User: The target is a bacterial LexA family protein, possibly just one domain of it, and the binder is a nanobody.

Target sequence: MAFGGCVRKMCWPDAYPAATYLVRIRGDSLRDLGILDGDIAVVDRSIEARQGQVVVAVVRGEFTAKVLMFEGGIPVLRAANADYPDIRLQPEEDLEVFGVVTSIVCRGLVAA

Starting nanobody: QVQLQESGGGLVQAGGSLRLSCAVSGSIPSFKTMDWYRQAPGKQRELVASLNGRGDTNYADSVKGRFTITRDNAKNTVYLQMNSLKPEDTAVYYCHAIAYILRPGDRTADYWGQGTQVTVSS

Here is the predicted structure of the unmutated complex.
């Protein structure tokens, strides 16, 4: 289920043909990384998420885009914006990574 | 590709001690919980001890005060120290783990070892 945007597959030069998804960013929780409301995130579902990467994840039944961190081996989802608190899991809660954000595409205004 | 391998089982006299080990190999995930289960002949598999990523532990009433679950993060190994063993502790002991899903498309967060036999003689 989308987290407030559409998921769209795009044809890319050879690097990510089958597992690449386009996700529209909503909100400003990643602002300090230069990722703004309305940007298109290129999401790779073929790789395992690692610390420090921007991920699209499902937690508490909701999709969110955040920086994946670990504290004591436990995943923590961190905004790149001081106005947002970390998302910390309760002992019984799960986290599922949908994919890793590998690049940001700014509206693709080629024909303008 | 994650595998759990138990060791340390065997035959021991009542009142004795054993330490079971569960080594994790392969692509080591971030584990939410690591547990020990046991299954005696003709009985249902039961939870014996549980350890989560925060270090919280939980034990079956029948083993409280006698068994201790610990984890060595550097070795990716969980242990079950079993003291004051009784004949009713005789069972196959299984290591079990639940992982966070960090690889997209993974459907398996639940891992089991093959089991190790513990036999307590009177």
């Amino acid at each position: 289920m989308a987290f407030g945007g559409c998921v769209r597959k795009m044809c890319w030069p050879d690097a990510y043909p089958a597992a690449t998804y386009l996700v529209r960013i909503r909100g400003d929780s990643l602002r300090d990384l230069g990722i703004l409301d309305g940007d298109i995130a290129v999401v790779d579902r073929s790789i395992e998420a690692r610390q420090g990467q921007v991920v699209v994840a499902v937690v508490r039944g909701e999709f969110t885009a955040k920086v994946l961190m670990f504290e004591g081996g436990i995943p923590v989802l961190r905004a790149a914006n001081a106005d947002y608190p970390d998302i910390r899991l309760q002992p019984e809660e799960d986290l599922e990574v949908f994919g890793v954000v590998t690049s940001i595409v700014c509206r693709g205004l080629v024909a303008a | 590709q994650v595998q759990l391998q138990e060791s340390g089982g065997g035959l021991v006299q009542a009142g004795g001690s054993l330490r079971l080990s569960c080594a994790v190999s392969g692509s080591i995930p971030s584990f939410k919980t690591m547990d020990w289960y046991r299954q005696a002949p003709g009985k249902q598999r039961e939870l014996v001890a549980s350890l989560n990523g925060r270090g919280d532990t939980n034990y079956a009433d029948s083993v409280k005060g006698r068994f201790t679950i610990t984890r060595d993060n550097a070795k990716n190994t969980v242990y079950l120290q079993m003291n004051s063993l009784k004949p009713e502790d005789t069972a196959v002991y299984y290591c079990h783990a639940i992982a966070y899903i960090l690889r997209p498309g993974d459907r398996t967060a639940d891992y089991w070892g093959q089991g190790t036999q513990v036999t307590v003689s009177s």

Where is the site?

Model: It spans target strand residues, including L68, F70, I74, P75 and E96 to G99, and loop residues, including R45, I47 to A49, G73 and L89 to L95. Numbering is sequential along each chain, with no antibody scheme. All structures and changes in binding described here are predictions, not measurements. Each step is compared with the baseline, the best design so far.

User: What does S30→D do in the binder's CDR1?

Model: It scores below the baseline. S30 rests against target F70 and hydrogen bonds to the backbone of G73, while the aspartate variant cannot be placed reliably. This spot may suit only a small, neutral side chain.

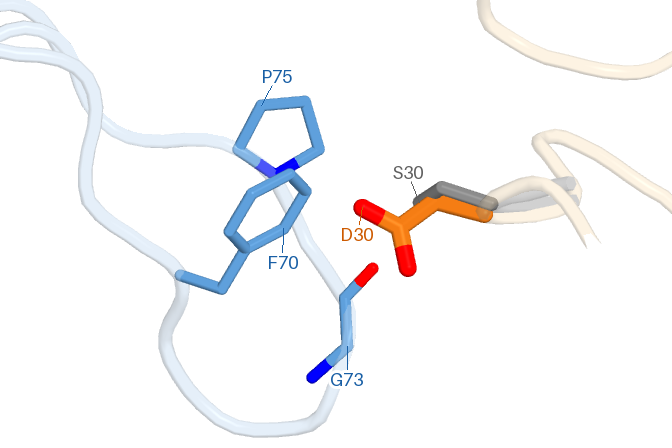
S30→D near target F70, G73 and P75, overlaid on the earlier pose, with the old side chain gray, the new one orange and target residues blue. These views use one predicted model apiece and draw its polar contacts as dashes; the description keeps to bonds found in a majority of the models.

User: And L102→Y, in CDR3?

Model: Predicted affinity is lower. L102 leans on target F70 and makes a backbone hydrogen bond with A49. With tyrosine the binding geometry is uncertain, perhaps because its hydroxyl is costly to bury in nonpolar surroundings.

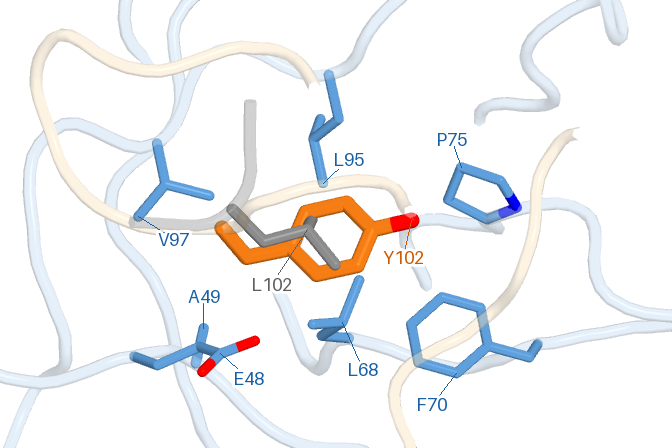
L102→Y among target A49, L68, F70, P75, L95 and V97.

User: What about P104→R in the same loop?

Model: It is predicted to bind far worse. The proline sits against target R45 and F98, and the variant has no dependable pose. Arginine probably loosens the loop while bringing a positive charge close to R45.

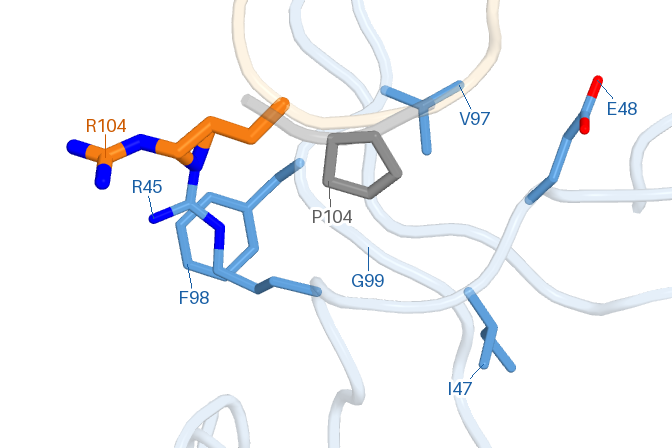
P104→R beside target R45, I47, V97 and F98.

User: How does its neighbor R103→S fare?

Model: It is expected to hurt a great deal. R103 lies along target E48 and forms a salt bridge with it. Serine has neither the reach nor the charge for that, which may be why the predicted complex becomes unreliable.

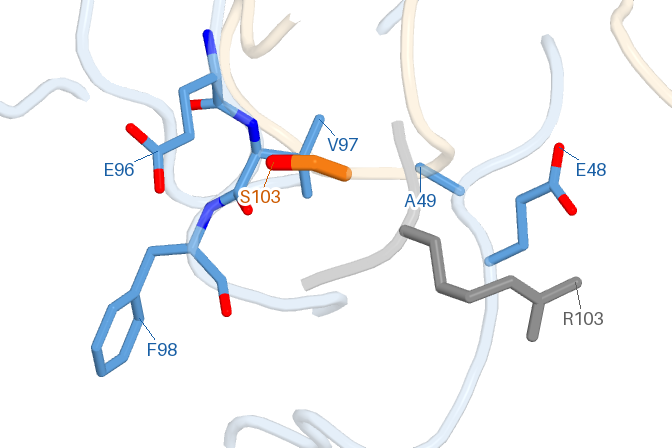
R103→S near target E48, A49 and E96, with the variant overlaid on the earlier pose.

User: Back in CDR1, what happens with K32→N?

Model: Predicted affinity drops sharply. K32 lies against target E92, hydrogen bonds to its backbone and forms a salt bridge with D94. Asparagine yields no trustworthy placement, suggesting that this acidic loop favors a long, positive partner.

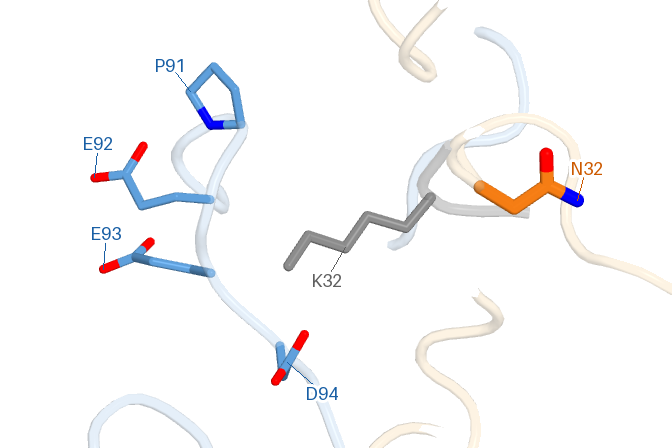
K32→N beside target residues P91 to D94, with the variant overlaid on the earlier pose.

User: What does I101→F do in CDR3?

Model: It is predicted to be harmful. I101 makes backbone hydrogen bonds with target L95 and V97 and rests on E96. The phenylalanine variant's pose is uncertain, possibly because a rigid ring interferes with that close backbone pairing.

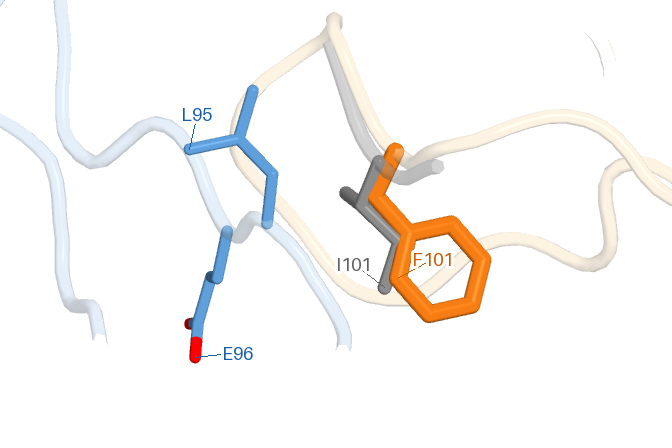
I101→F next to target L95 and E96.

User: And G53→W, in CDR2?

Model: It scores above the baseline and is carried forward. Glycine only grazes target G72 and I74, whereas tryptophan packs against I74 and P91. Binder N52 also gains contact with P91. The broad ring seems to cover nonpolar surface that glycine leaves unused.

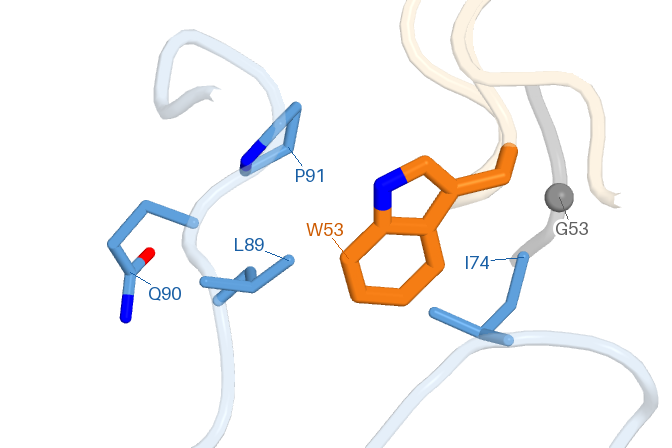
G53→W with target I74, L89, Q90 and P91.

User: How about D56→A, also in CDR2?

Model: The variant is predicted to bind worse. D56 just brushes target P91, and alanine makes no lasting contact. However, binder R54 loses the hydrogen bond it makes to target Q90 in the baseline, so the aspartate may act indirectly by positioning that arginine.

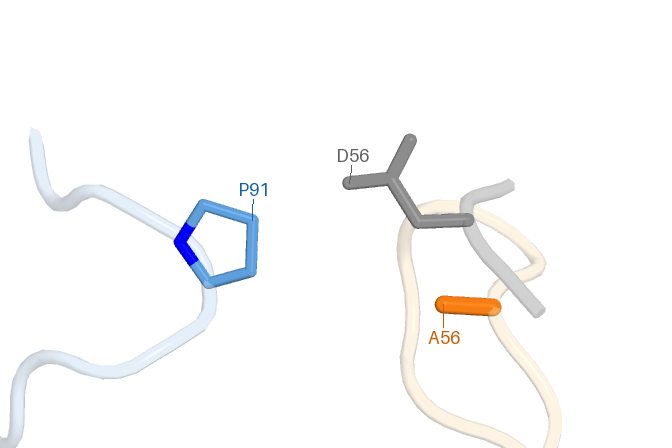
D56→A near target P91.

User: What does P104→R do with W53 present?

Model: It scores far below the baseline. Proline here contacts target R45, V97 and F98, and arginine again leaves the pose unresolved. The gain in CDR2 does not appear to offset losing this compact, rigid residue.

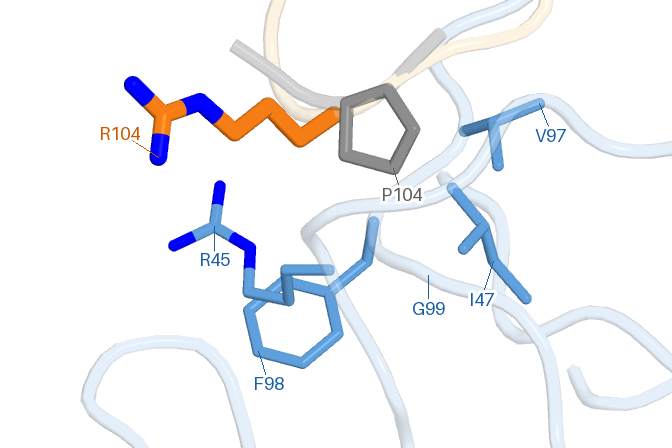
P104→R with target R45, I47, V97, F98 and G99.

User: What about S30→F?

Model: Predicted affinity is much lower. Serine hydrogen bonds to the backbone of target G73, and the phenylalanine variant has no convincing placement. Together with the aspartate result, this suggests a tight spot suited to a small hydrogen bond donor.

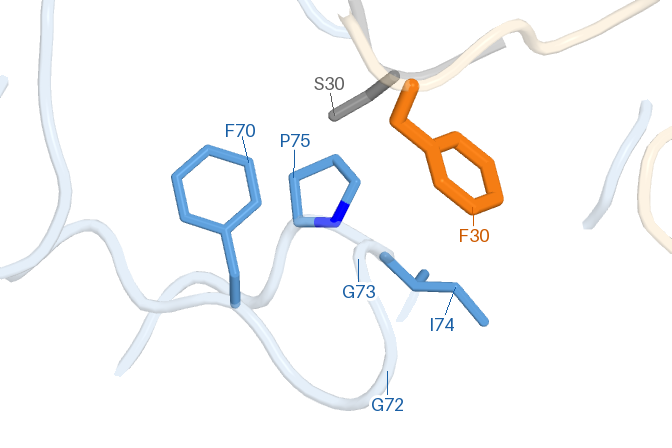
S30→F beside target F70 and G72 to P75.

User: And L102→F?

Model: It is expected to help, and joins the baseline. Phenylalanine keeps the backbone bond to target A49 and extends the packing from F70 alone to A49, L68, F70, P75, L95 and V97. The ring appears to fill a hydrophobic pocket without tyrosine's polar hydroxyl, although tyrosine was tested before W53 was added.

The rest of CDR3 adjusts too. Binder G105 gains a backbone hydrogen bond to target V97, P104 reaches G99, and R107 settles against D94. Meanwhile, binder I101 loses its V97 bond and E96 contact, and R103 loses its salt bridge to E48.

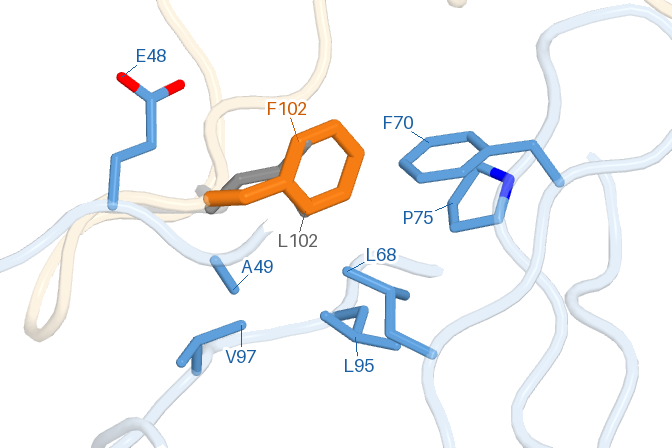
L102→F among target A49, L68, F70, P75, L95 and V97.

User: How does W53→I compare?

Model: It is predicted to bind much worse. Tryptophan now touches target I74, Q90 and P91, while isoleucine gives no reliable pose. Being hydrophobic seems insufficient, and a short, branched side chain probably cannot span the same surface.

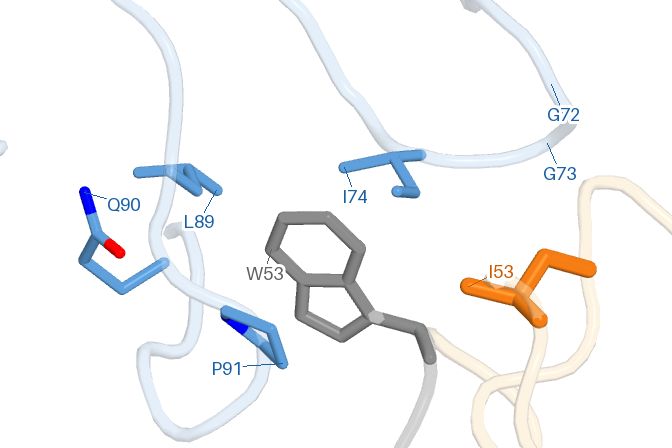
W53→I near target I74, L89, Q90 and P91.

User: What happens with K32→W?

Model: It is expected to hurt badly. Lysine rests on target E92 and pairs with D94. Tryptophan holds no stable contact, and the nanobody adopts a different pose. As with asparagine, the missing positive charge is a likely cause.

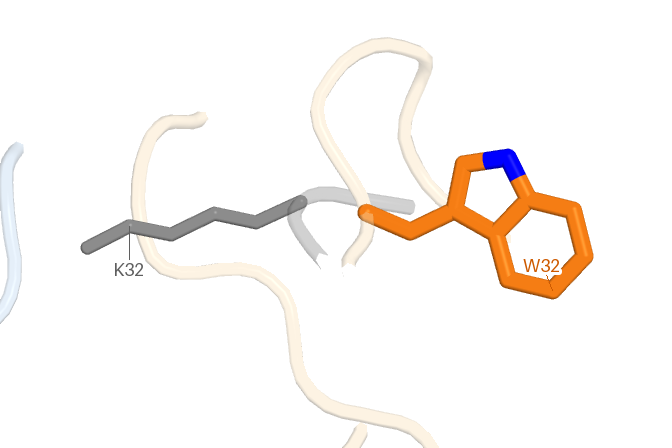
K32→W with the old binder overlaid on the new pose and no target residue close enough to draw.

User: What about Y100→F in CDR3?

Model: It scores far below the baseline. Y100 packs against target P75 and L89, and without its hydroxyl the pose becomes doubtful. The contacts do not explain this, since phenylalanine keeps the ring and no hydrogen bond from the hydroxyl is evident.

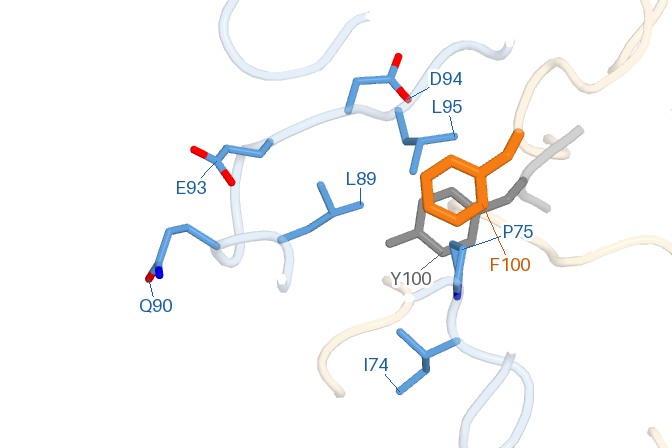
Y100→F among target P75, L89, Q90, E93, D94 and L95.

User: And D106→S, further along that loop?

Model: Predicted affinity is higher, so serine enters the baseline. Both residues only skim target L95, E96 and V97, so direct contacts do not account for the gain. Removing a negative charge near the acidic E96 may relieve repulsion.

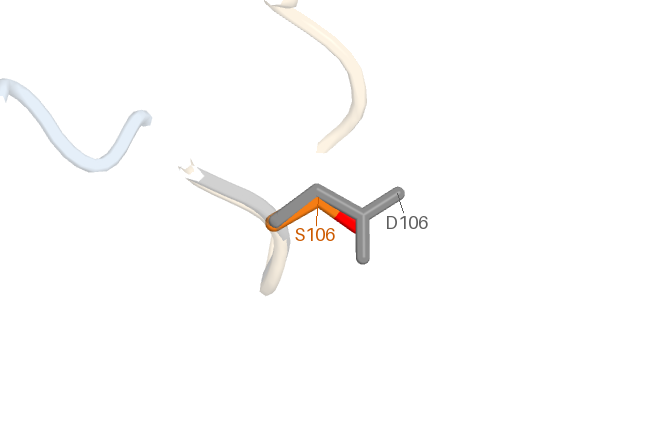
D106→S, with no target residue close enough to draw.

User: What does I101→M do?

Model: It is predicted to be harmless but no real improvement, so isoleucine stays. In this baseline I101 has no persistent target contact, and methionine merely grazes L95. Binder K32 picks up contact with target E92, while P104 loses one with I47. Position 101 now seems peripheral enough to accept a flexible substitute.

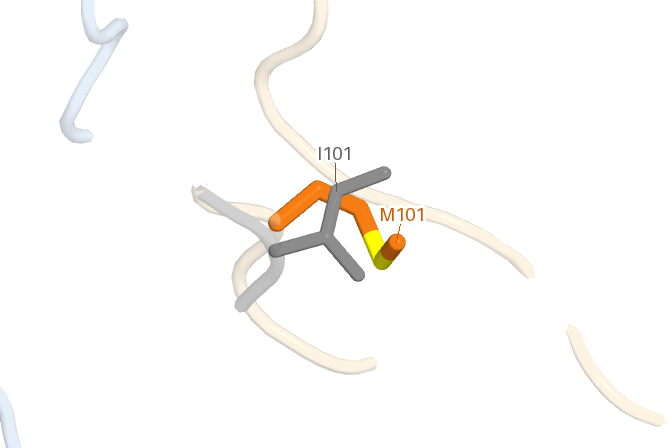
I101→M, with no target residue near enough to show.

User: How does G105→F fare in CDR3?

Model: It is predicted to be very harmful. G105 makes a backbone hydrogen bond with target V97, and the phenylalanine variant cannot be positioned with confidence. A ring may obstruct that approach, or the loop may need a bend that glycine adopts most easily.

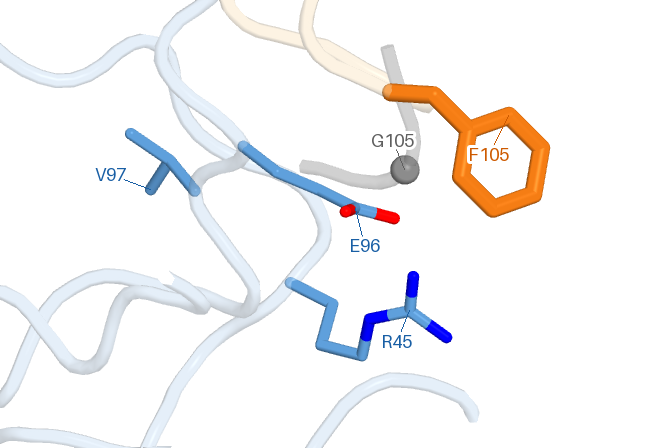
G105→F beside target R45, E96 and V97.

User: And G105→H?

Model: Predicted affinity is far lower. The backbone bond to target V97 disappears, and histidine only brushes R45. Binder P104 also loses its contacts with target I47 and G99. Polar and nonpolar rings both fare poorly, which points to size or backbone shape as the problem.

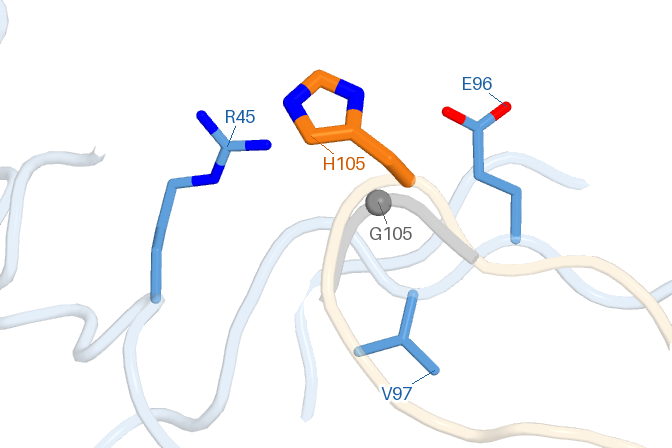
G105→H beside target R45, E96 and V97.

User: What about Y100→A?

Model: It is predicted to bind far worse. Alanine removes the ring that lies against target P75 and L89, and no clear pose emerges. Lost packing may contribute, but the phenylalanine result suggests that the whole tyrosine matters, hydroxyl included.

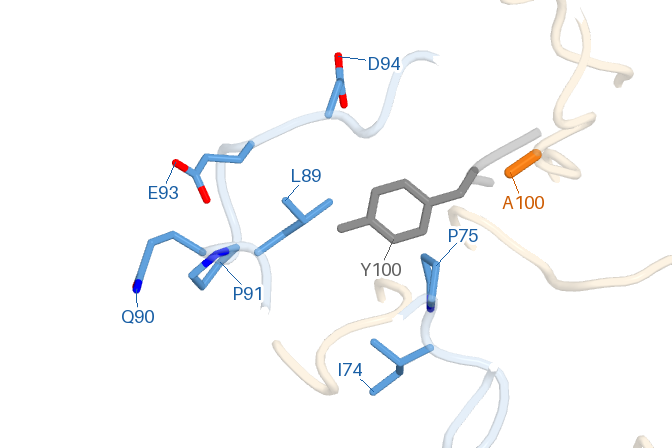
Y100→A among target I74, P75, L89, Q90 and D94.

User: Which design is best overall?

Model: The one carrying G53→W + L102→F + D106→S. It scores far above the starting nanobody, and its interface is predicted with confidence.

Final sequence: QVQLQESGGGLVQAGGSLRLSCAVSGSIPSFKTMDWYRQAPGKQRELVASLNWRGDTNYADSVKGRFTITRDNAKNTVYLQMNSLKPEDTAVYYCHAIAYIFRPGSRTADYWGQGTQVTVSS

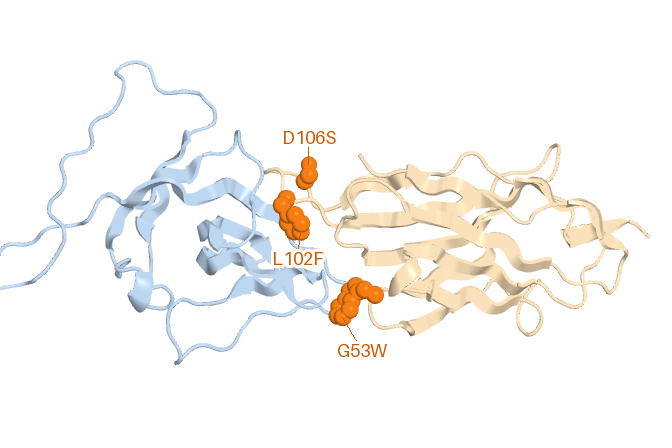
The whole final complex, with the target pale blue, the binder pale orange and the side chains that differ from the start as orange spheres.

User: What does this target want from a binder?

Model: The predictions favor aromatic side chains matched to its nonpolar surfaces. Binder F102 fills the pocket around target L68, F70, P75, L95 and V97, W53 covers I74 and P91, and Y100 lies on P75 and L89. Close substitutes are risky: tyrosine at 102, phenylalanine at 100 and isoleucine at 53 all lower predicted affinity.

They also favor a CDR3 that brings its backbone close to the target, with F102 bonded to A49, G105 bonded to V97, and a compact P104 against R45, I47, F98 and G99. Rings at 105 and arginine at 104 are best avoided. Position 101 accepts methionine in the later baseline, though phenylalanine scores below the starting design.

Around that core, the predictions prefer a small serine at binder position 30 for the target's G73 backbone, a positive K32 for D94, and neutral serine over aspartate at 106. Binder D56 is worth keeping, apparently to support R54 against target Q90. So is R103, with the caveat that it is tested only in the starting design and its salt bridge is absent from the final one.